Designing a minibinder for a PadR-like regulator

The target is a bacterial transcriptional regulator of the PadR-like family.

Target sequence: MAKVNKTKYALLGVLSFEAGSGYDIKKFCDSSIGHFWNENYGHIYPMLKKMEEEELITKEVEQTEGRPAKNVYSITEKGKKELNEWLLLPVEQEPIRSEFLLKMFCSKDLPMENVIEKLEKLKKDCENELEEYVRIKNMLMNSKEMGKKILALVISTVTFGIYNTESKIKWCEDTIENLKKIEAL

Starting binder: SLYSNINLLKYAIFVAFMNAAYAEDKEDKAKGYSGEEKKERRRKRRDKFRDQLDEVDEYKKENQ

Predicted complex (target, then binder):
């Protein structure tokens, strides 16, 4: 499936929470789903135009005193139906592409100290990332106003990040230990 | 860690927005507000959310 089709569904998903301009949509994505979903900003406005032509969204010019006029997009019933149909489809497996692992695989001619240094940096970066995920999870768990179902779904995206980051830390620790053992031989 | 604190603040703004949206939509339904009244309330909520995130992004630029 082309990357452009998945962008359409991310936009429909965001607009299913709240209408907004292209700028509002970008801000929503950055604050909410950016930790697991990167948007291609070069595609957002052509995609919004195509979605309007397909009647998945409507466009309305909004003018507020003291602000420039802007196009505000709203999801239609047709757009909601298309989003829901997509949500029911099986999840496509993500391509795996890790520069870190490629460099690990190719490092036979580098000093072991250089490889270990990269692992120590990755571990430290992951420790900082984990601290942030835990703070976000605690904030969500203290939310009292959000509907229970949406809160649980939002928390699940954060706990995925926690488990993934914990796994990376453990991998770094184990790999550093093993490489030091080999070097000592 | 500066990037981490900024992301936490942005997420807090998102959570506050979602809480406000849930509560206000529930109130709008209970009070029977007109379509135009609902739209205006949603616009105000949306603009506040955007403005708060813009403030965070401006802080980030000034403290890089």
């Amino acid at each position: 499936m082309a990357k452009v089709n998945k962008t359409k569904y991310a936009l429909l998903g965001v607009l299913s929470f709240e209408a907004g301009s292209g700028y509002d949509i970008k801000k929503f994505c950055d604050s909410s789903i950016g930790h697991f979903w990167n948007e291609n900003y070069g595609h957002i406005y052509p995609m919004l135009k195509k979605m309007e032509e397909e009647e998945l969204i409507t466009k309305e010019v909004e003018q507020t005193e003291g602000r420039p006029a802007k196009n505000v997009y709203s999801i239609t019933e047709k757009g909601k139906k298309e989003l829901n149909e997509w949500l029911l489809l099986p999840v496509e497996q993500e391509p795996i592409r890790s520069e870190f692992l490629l460099k690990m695989f190719c490092s036979k001619d580098l000093p072991m100290e250089n490889v270990i240094e990269k692992l120590e940096k990755l571990k430290k970066d992951c420790e900082n990332e984990l601290e942030e995920y835990v703070r976000i999870k605690n904030m969500l768990m203290n939310s009292k106003e959000m509907g229970k179902k949406i809160l649980a779904l939002v928390i699940s995206t954060v706990t995925f990040g926690i488990y993934n980051t914990e796994s990376k830390i453990k991998w770094c620790e184990d790999t550093i230990e093993n490489l030091k053992k080999i070097e000592a031989l | 860690s500066l990037y981490s604190n900024i992301n936490l603040l942005k997420y807090a703004i998102f959570v506050a927005f979602m809480n406000a949206a849930y509560a206000e939509d529930k109130e709008d339904k209970a009070k029977g507000y007109s379509g135009e009244e609902k739209k205006e309330r949603r616009r105000k909520r949306r603009d506040k959310f955007r403005d708060q995130l813009d403030e965070v992004d401006e802080y980030k630029k000034e403290n890089q």

Nothing here is measured: every structure and outcome is a prediction.

1. How does the binder substitution R50W, in helix 2, compare with the starting design as the reference? Result: it comes out far behind in the prediction. Arginine lies against target Y23 and forms a salt bridge with D24. Tryptophan hydrogen-bonds to D24 and reaches target F28, but gives up Y23 and the charge pairing, which probably matter more.

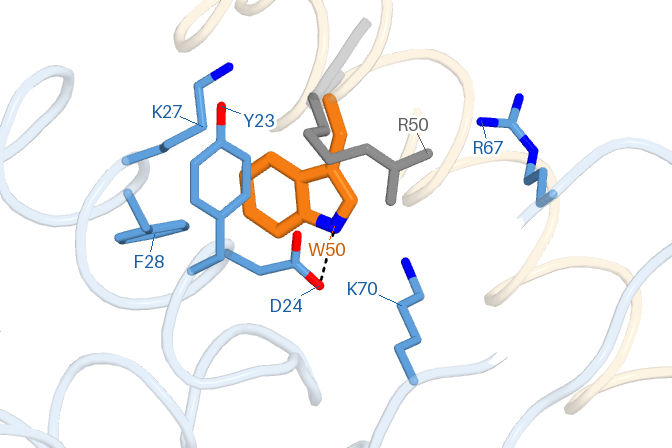
R50W near target Y23, D24 and F28, with the old side chain gray, the new one orange and target residues blue. Throughout, dashed lines are the polar contacts of just the one model drawn; the discussion ignores those that don't recur across predictions.

2. What happens with Y11V and M18F in helix 1, plus R42H and R50Y in helix 2? Result: a large predicted loss. V11 trades target S32 for M139, F18 keeps methionine's partners, and H42 gains a hydrogen bond to target E18. Y50, like tryptophan, loses the salt bridge to target D24, a plausible cause that this variant does not isolate.

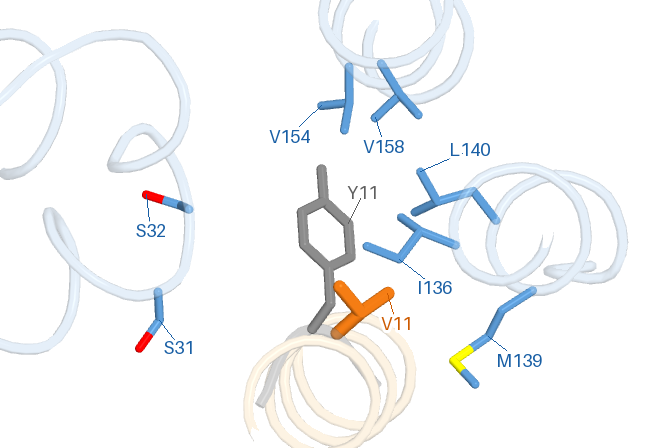
Y11V among target S32, I136, M139 and L140.

3. What does V15I do in helix 1? Result: the variant comes out ahead in the prediction and becomes the reference, the running best on which later variants build. Both side chains touch target M139 and L140, so the contacts alone do not explain the gain. The larger isoleucine may fill this hydrophobic patch better.

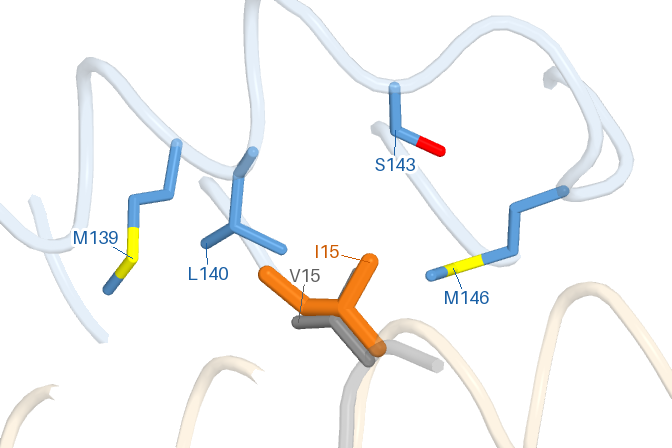
V15I beside target M139 and L140.

4. How do N5G, L8E, R43E and F49Y fare together? Result: they fall far behind in the prediction. E8 gains a salt bridge to target R135 but leaves the nonpolar I136, while E43 brings negative charge close to target E62. Either could outweigh the new hydrogen bond from Y49 to target S31. G5 makes no lasting contact and may weaken helix 1.

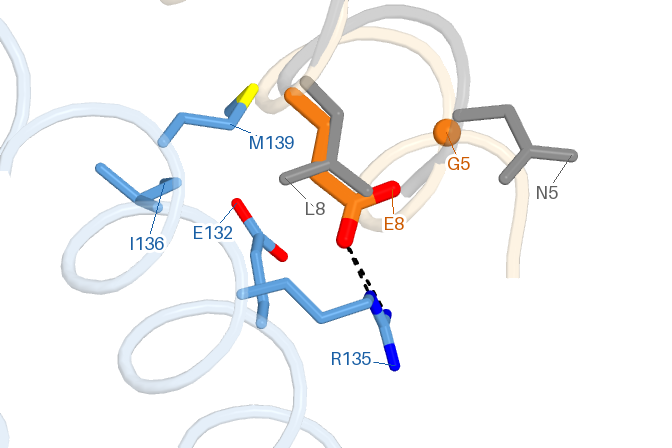
L8E and N5G near target E132, R135, I136 and M139.

5. What follows from F14W, N19D and L53F? Result: a predicted gain, and all three enter the reference. W14 keeps target F28, S31 and S32, and its larger ring reaches M146 and V154. D19 retains hydrogen bonds to target S143 and the M146 backbone, adding the backbone of K144 and E145; a carboxylate suits a loop's amide groups. F53 touches target K27 and S31, as leucine does. No substitution can be credited alone.

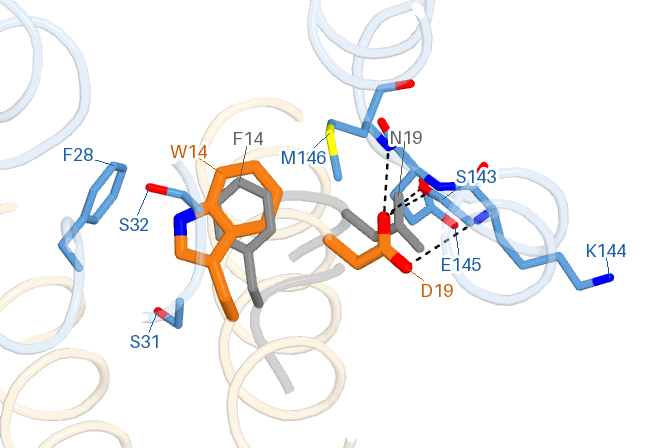
F14W and N19D with target F28, S31, S32 and the S143 to M146 loop.

6. Do A12D, R43Q, D47N and D54L change the picture? Result: the prediction is about level, and the reference stays. D12, like alanine, only grazes target M139. Q43 hydrogen-bonds to target E62 in place of T64. N47 picks up T64 and removes a like-charge approach to E62, but loses the salt bridge to target R67. L54 keeps contact with target Y23. These exchanges may cancel out.

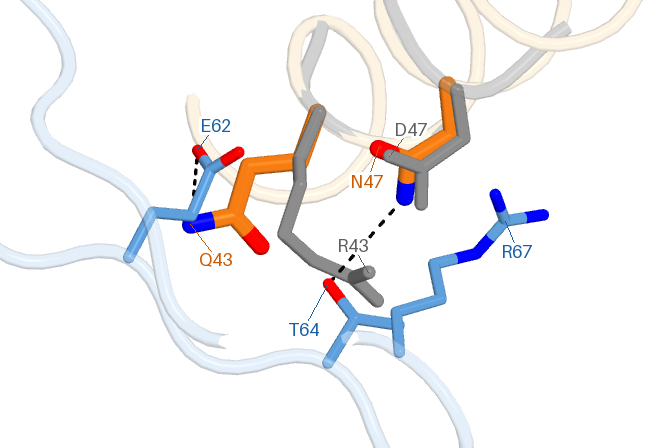
D47N and R43Q near target E62, T64 and R67.

7. What about D54L alone? Result: there is essentially no predicted change, and it is not kept. Aspartate hydrogen-bonds to target Y23, whereas leucine rests against it and hydrogen-bonds through its own backbone. Either arrangement seems acceptable.

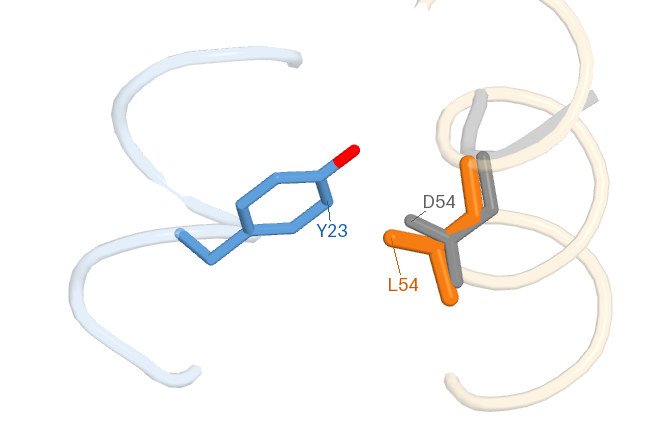
D54L beside target Y23.

8. Where do N5E, K10Q and D47Q leave the design? Result: roughly even with the reference in the prediction, so none is adopted. Position 5 stays out of contact, and Q10 only brushes target S31. Q47 still touches target R67, shedding both the salt bridge to it and the like-charge approach to E62, perhaps an even trade.

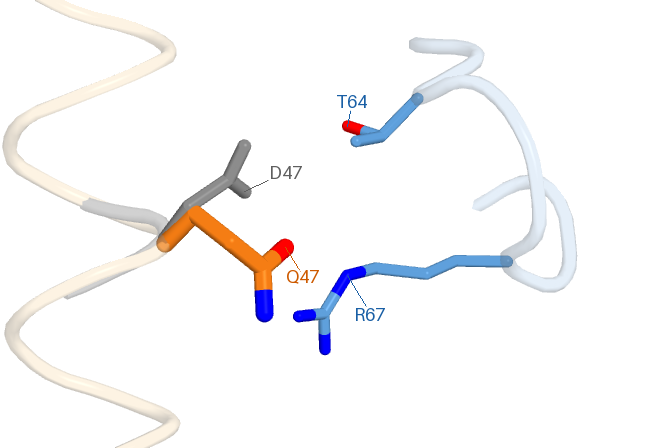
D47Q near target T64 and R67.

9. What is the effect of R46P in helix 2? Result: the predicted loss is large. Arginine's salt bridge to target E62 disappears, and proline finds no stable partner. Proline also lacks the backbone amide hydrogen that a helix needs, so distortion may add to the cost. New salt bridges elsewhere do not compensate.

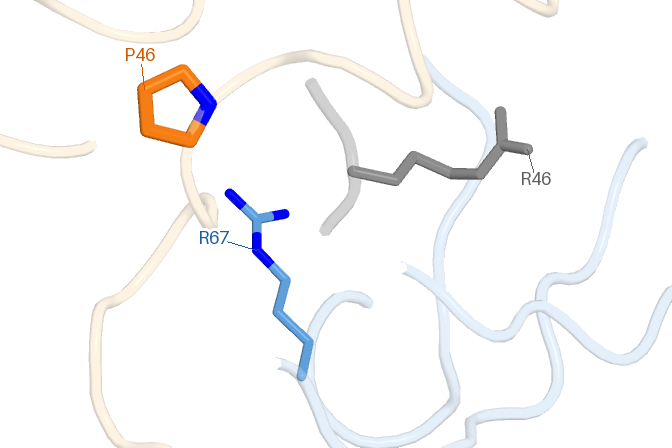
R46P near target R67, with the old binder laid onto the new pose.

10. How does the set Y11M, F17K, Y22F and D47Q perform? Result: it comes out ahead in the prediction, and all four are carried forward. M11 leaves target S31, S32 and H35 and lies against I136 and M139, a good match for a flexible, nonpolar side chain. K17 gives up target F28 and forms a salt bridge with E18. F22 keeps target E145, M146 and I150, while Q47 touches T64 and R67. Since D47Q also appears in a level variant, the helix 1 substitutions are the likelier source of the gain.

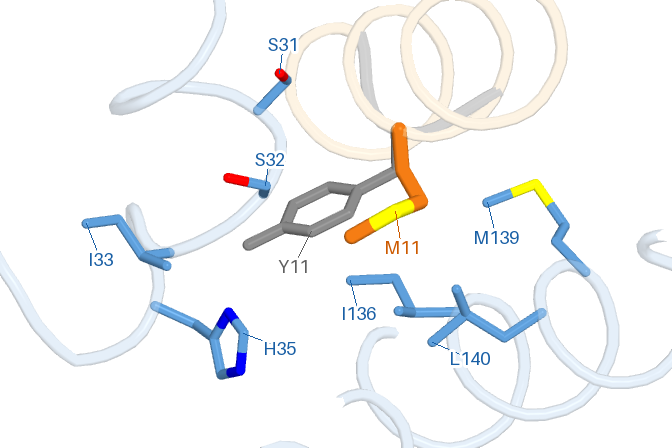
Y11M among target S31, S32, H35, I136 and M139.

11. What comes of L8P, D19S and R43M? Result: the variant lands far behind in the prediction. P8 loses target M139 and may disturb helix 1, where binder S4 and N7 lose their hydrogen bonds to target E132. S19 forfeits aspartate's hydrogen bonds to the target's S143 to M146 loop, and M43 loses the one to target T64. Any of these could contribute.

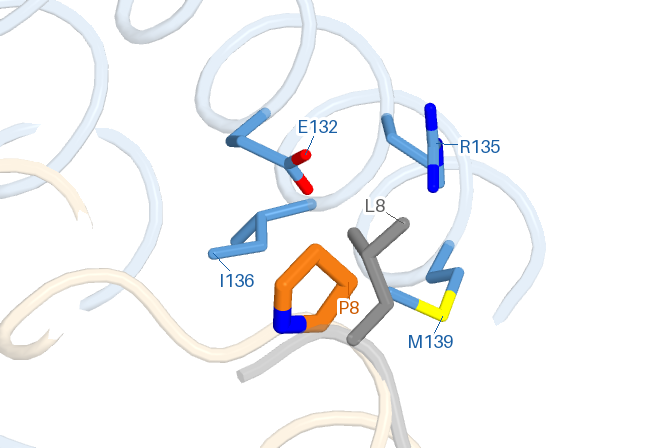
L8P near target E132, R135, I136 and M139.

12. How do L8K, F22L, R50K and F53Y compare with the reference? Result: they bring a large predicted loss. K8 drops away from target R135 and M139, possibly repelled by the arginine, and the smaller L22 no longer reaches target I150. K50 keeps its positive charge yet loses the salt bridges to target D24 and E62. Y53 adds a hydrogen bond to target S31, apparently too little to offset this.

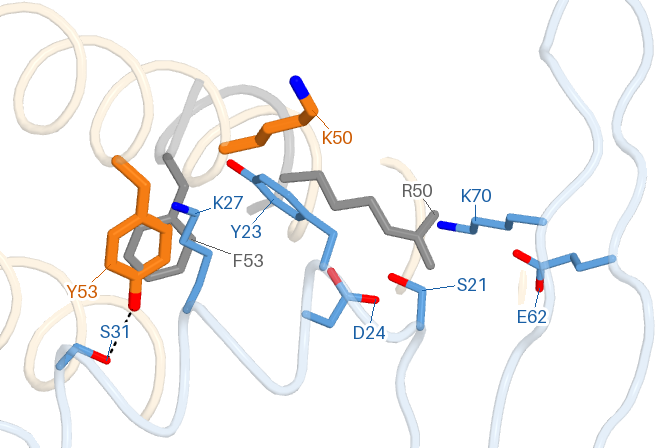
R50K and F53Y near target Y23, D24, K27, S31 and E62.

13. What do L8Y, A21L, R46F and D57T do? Result: the prediction puts them far behind. Y8 adds target I136, L21 leans on target E18, and F46 touches E18, A19 and D24. However, the salt bridges from binder R46 to target E62 and from binder D57 to target K27 vanish, as do hydrogen bonds from binder S4 and N7 to target E132. Extra bulk seems a poor replacement for these polar pairings.

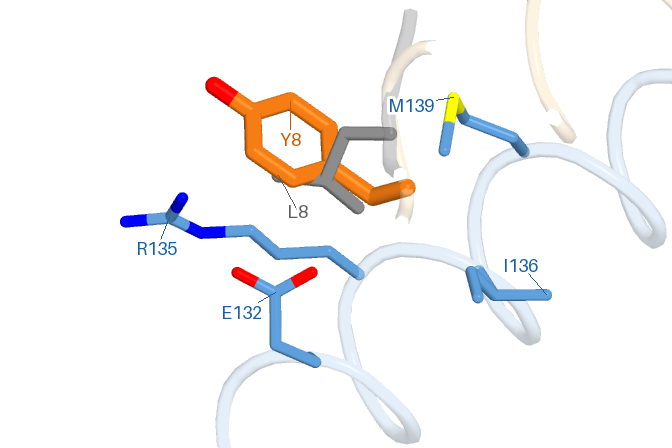
L8Y near target E132, R135, I136 and M139.

14. What happens with K17E, R46Y and R50Q? Result: the predicted loss is large. E17 turns a salt bridge with target E18 into a like-charge approach. Y46 loses its pairing with target E62, and Q50 keeps only target Y23. Each substitution removes positive charge facing acidic target residues, which plausibly explains the outcome.

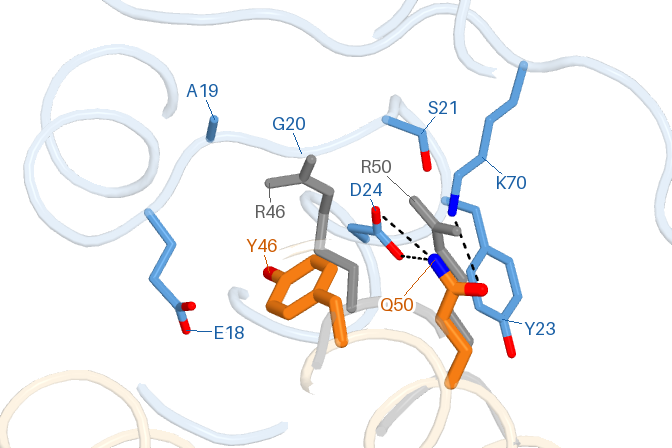
R50Q and R46Y near target E18, Y23, D24 and K70.

15. How do K10I, M18L and R50K fare? Result: they trail far behind in the prediction. I10 scarcely reaches target S31, and L18 keeps target F17 and M146 but loses F28. K50 again misses target D24 and E62. Although lysine is never tested alone, this suggests that arginine's length and forked tip matter as well as its charge.

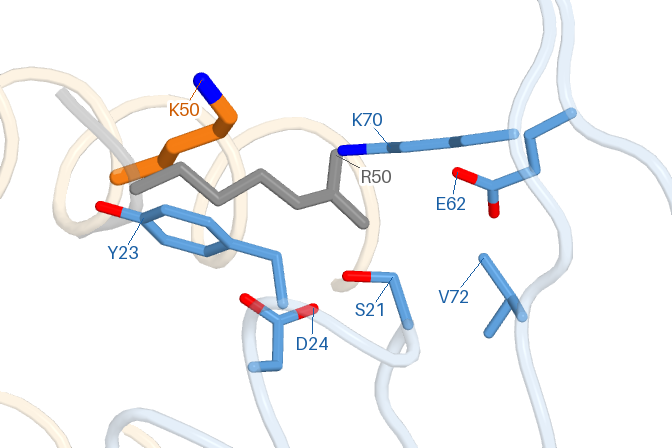
R50K near target Y23, D24, E62 and K70.

16. What is the outcome of S4Y, W14H, R50H and D54M? Result: a large predicted loss. Y4 touches target E132 without serine's hydrogen bond. The smaller H14 hydrogen-bonds to target S32 but falls short of M146 and V154, and H50 retains only target Y23. M54 resembles the tolerated leucine in its contacts, so the other substitutions are likelier causes.

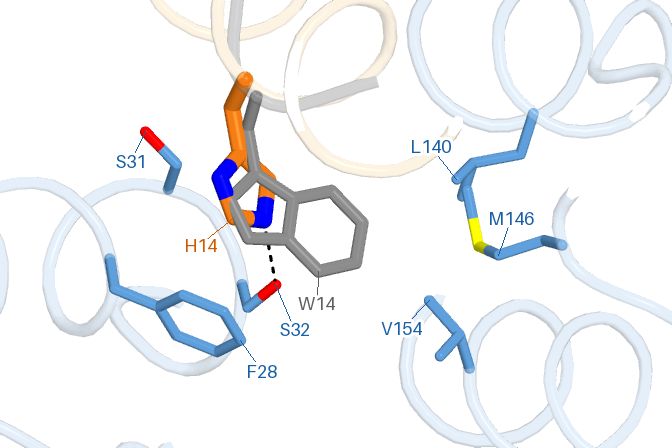
W14H among target F28, S31, S32, M146 and V154.

17. What does A21K do in helix 1? Result: the prediction is about unchanged, and the reference stands. Lysine makes fuller contact with target E18 than alanine does, but forms no salt bridge, which may be why it adds little.

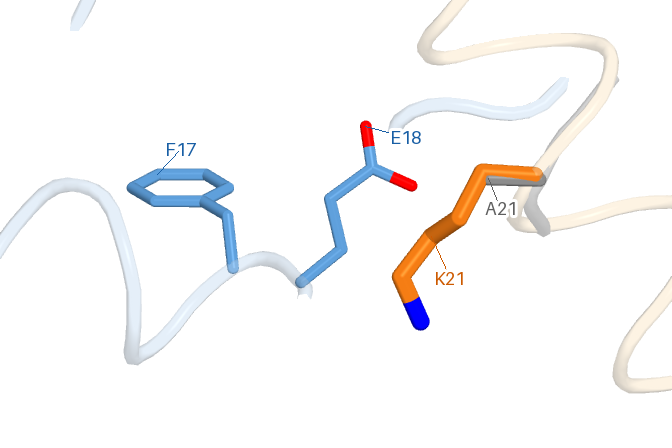
A21K beside target F17 and E18.

The best design comes from variant 10 and is far ahead of the start in the prediction, with a confidently modelled interface. It carries Y11M, F14W, V15I, F17K, N19D, Y22F, D47Q and L53F.

Final binder: SLYSNINLLKMAIWIAKMDAAFAEDKEDKAKGYSGEEKKERRRKRRQKFRDQFDEVDEYKKENQ

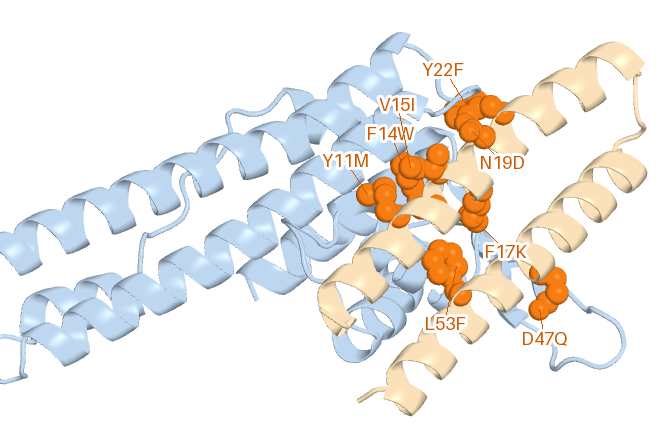
The final complex, with the target pale blue, the binder pale orange and side chains that differ from the start as orange spheres.

On helix 1, the predictions favor nonpolar side chains: L8, M11 and I15 along target I136, M139 and L140, W14 reaching from target F28 to V154, and M18 and F22 around target M146. They also favor D19 against the target's S143 to M146 loop and K17 opposite target E18. Of these choices, only I15 is tested alone.

On helix 2, the predictions favor arginine at 46 and 50, facing target E62 and D24. Every variant replacing either falls far behind, even with lysine at 50. Binder positions 21, 47 and 54 appear more tolerant. The changes to avoid are losing those arginines, putting proline in either helix, and placing acidic side chains opposite target E18 or E62. Replacing L8 or shrinking W14 also looks unfavorable, though that evidence comes only from combined substitutions.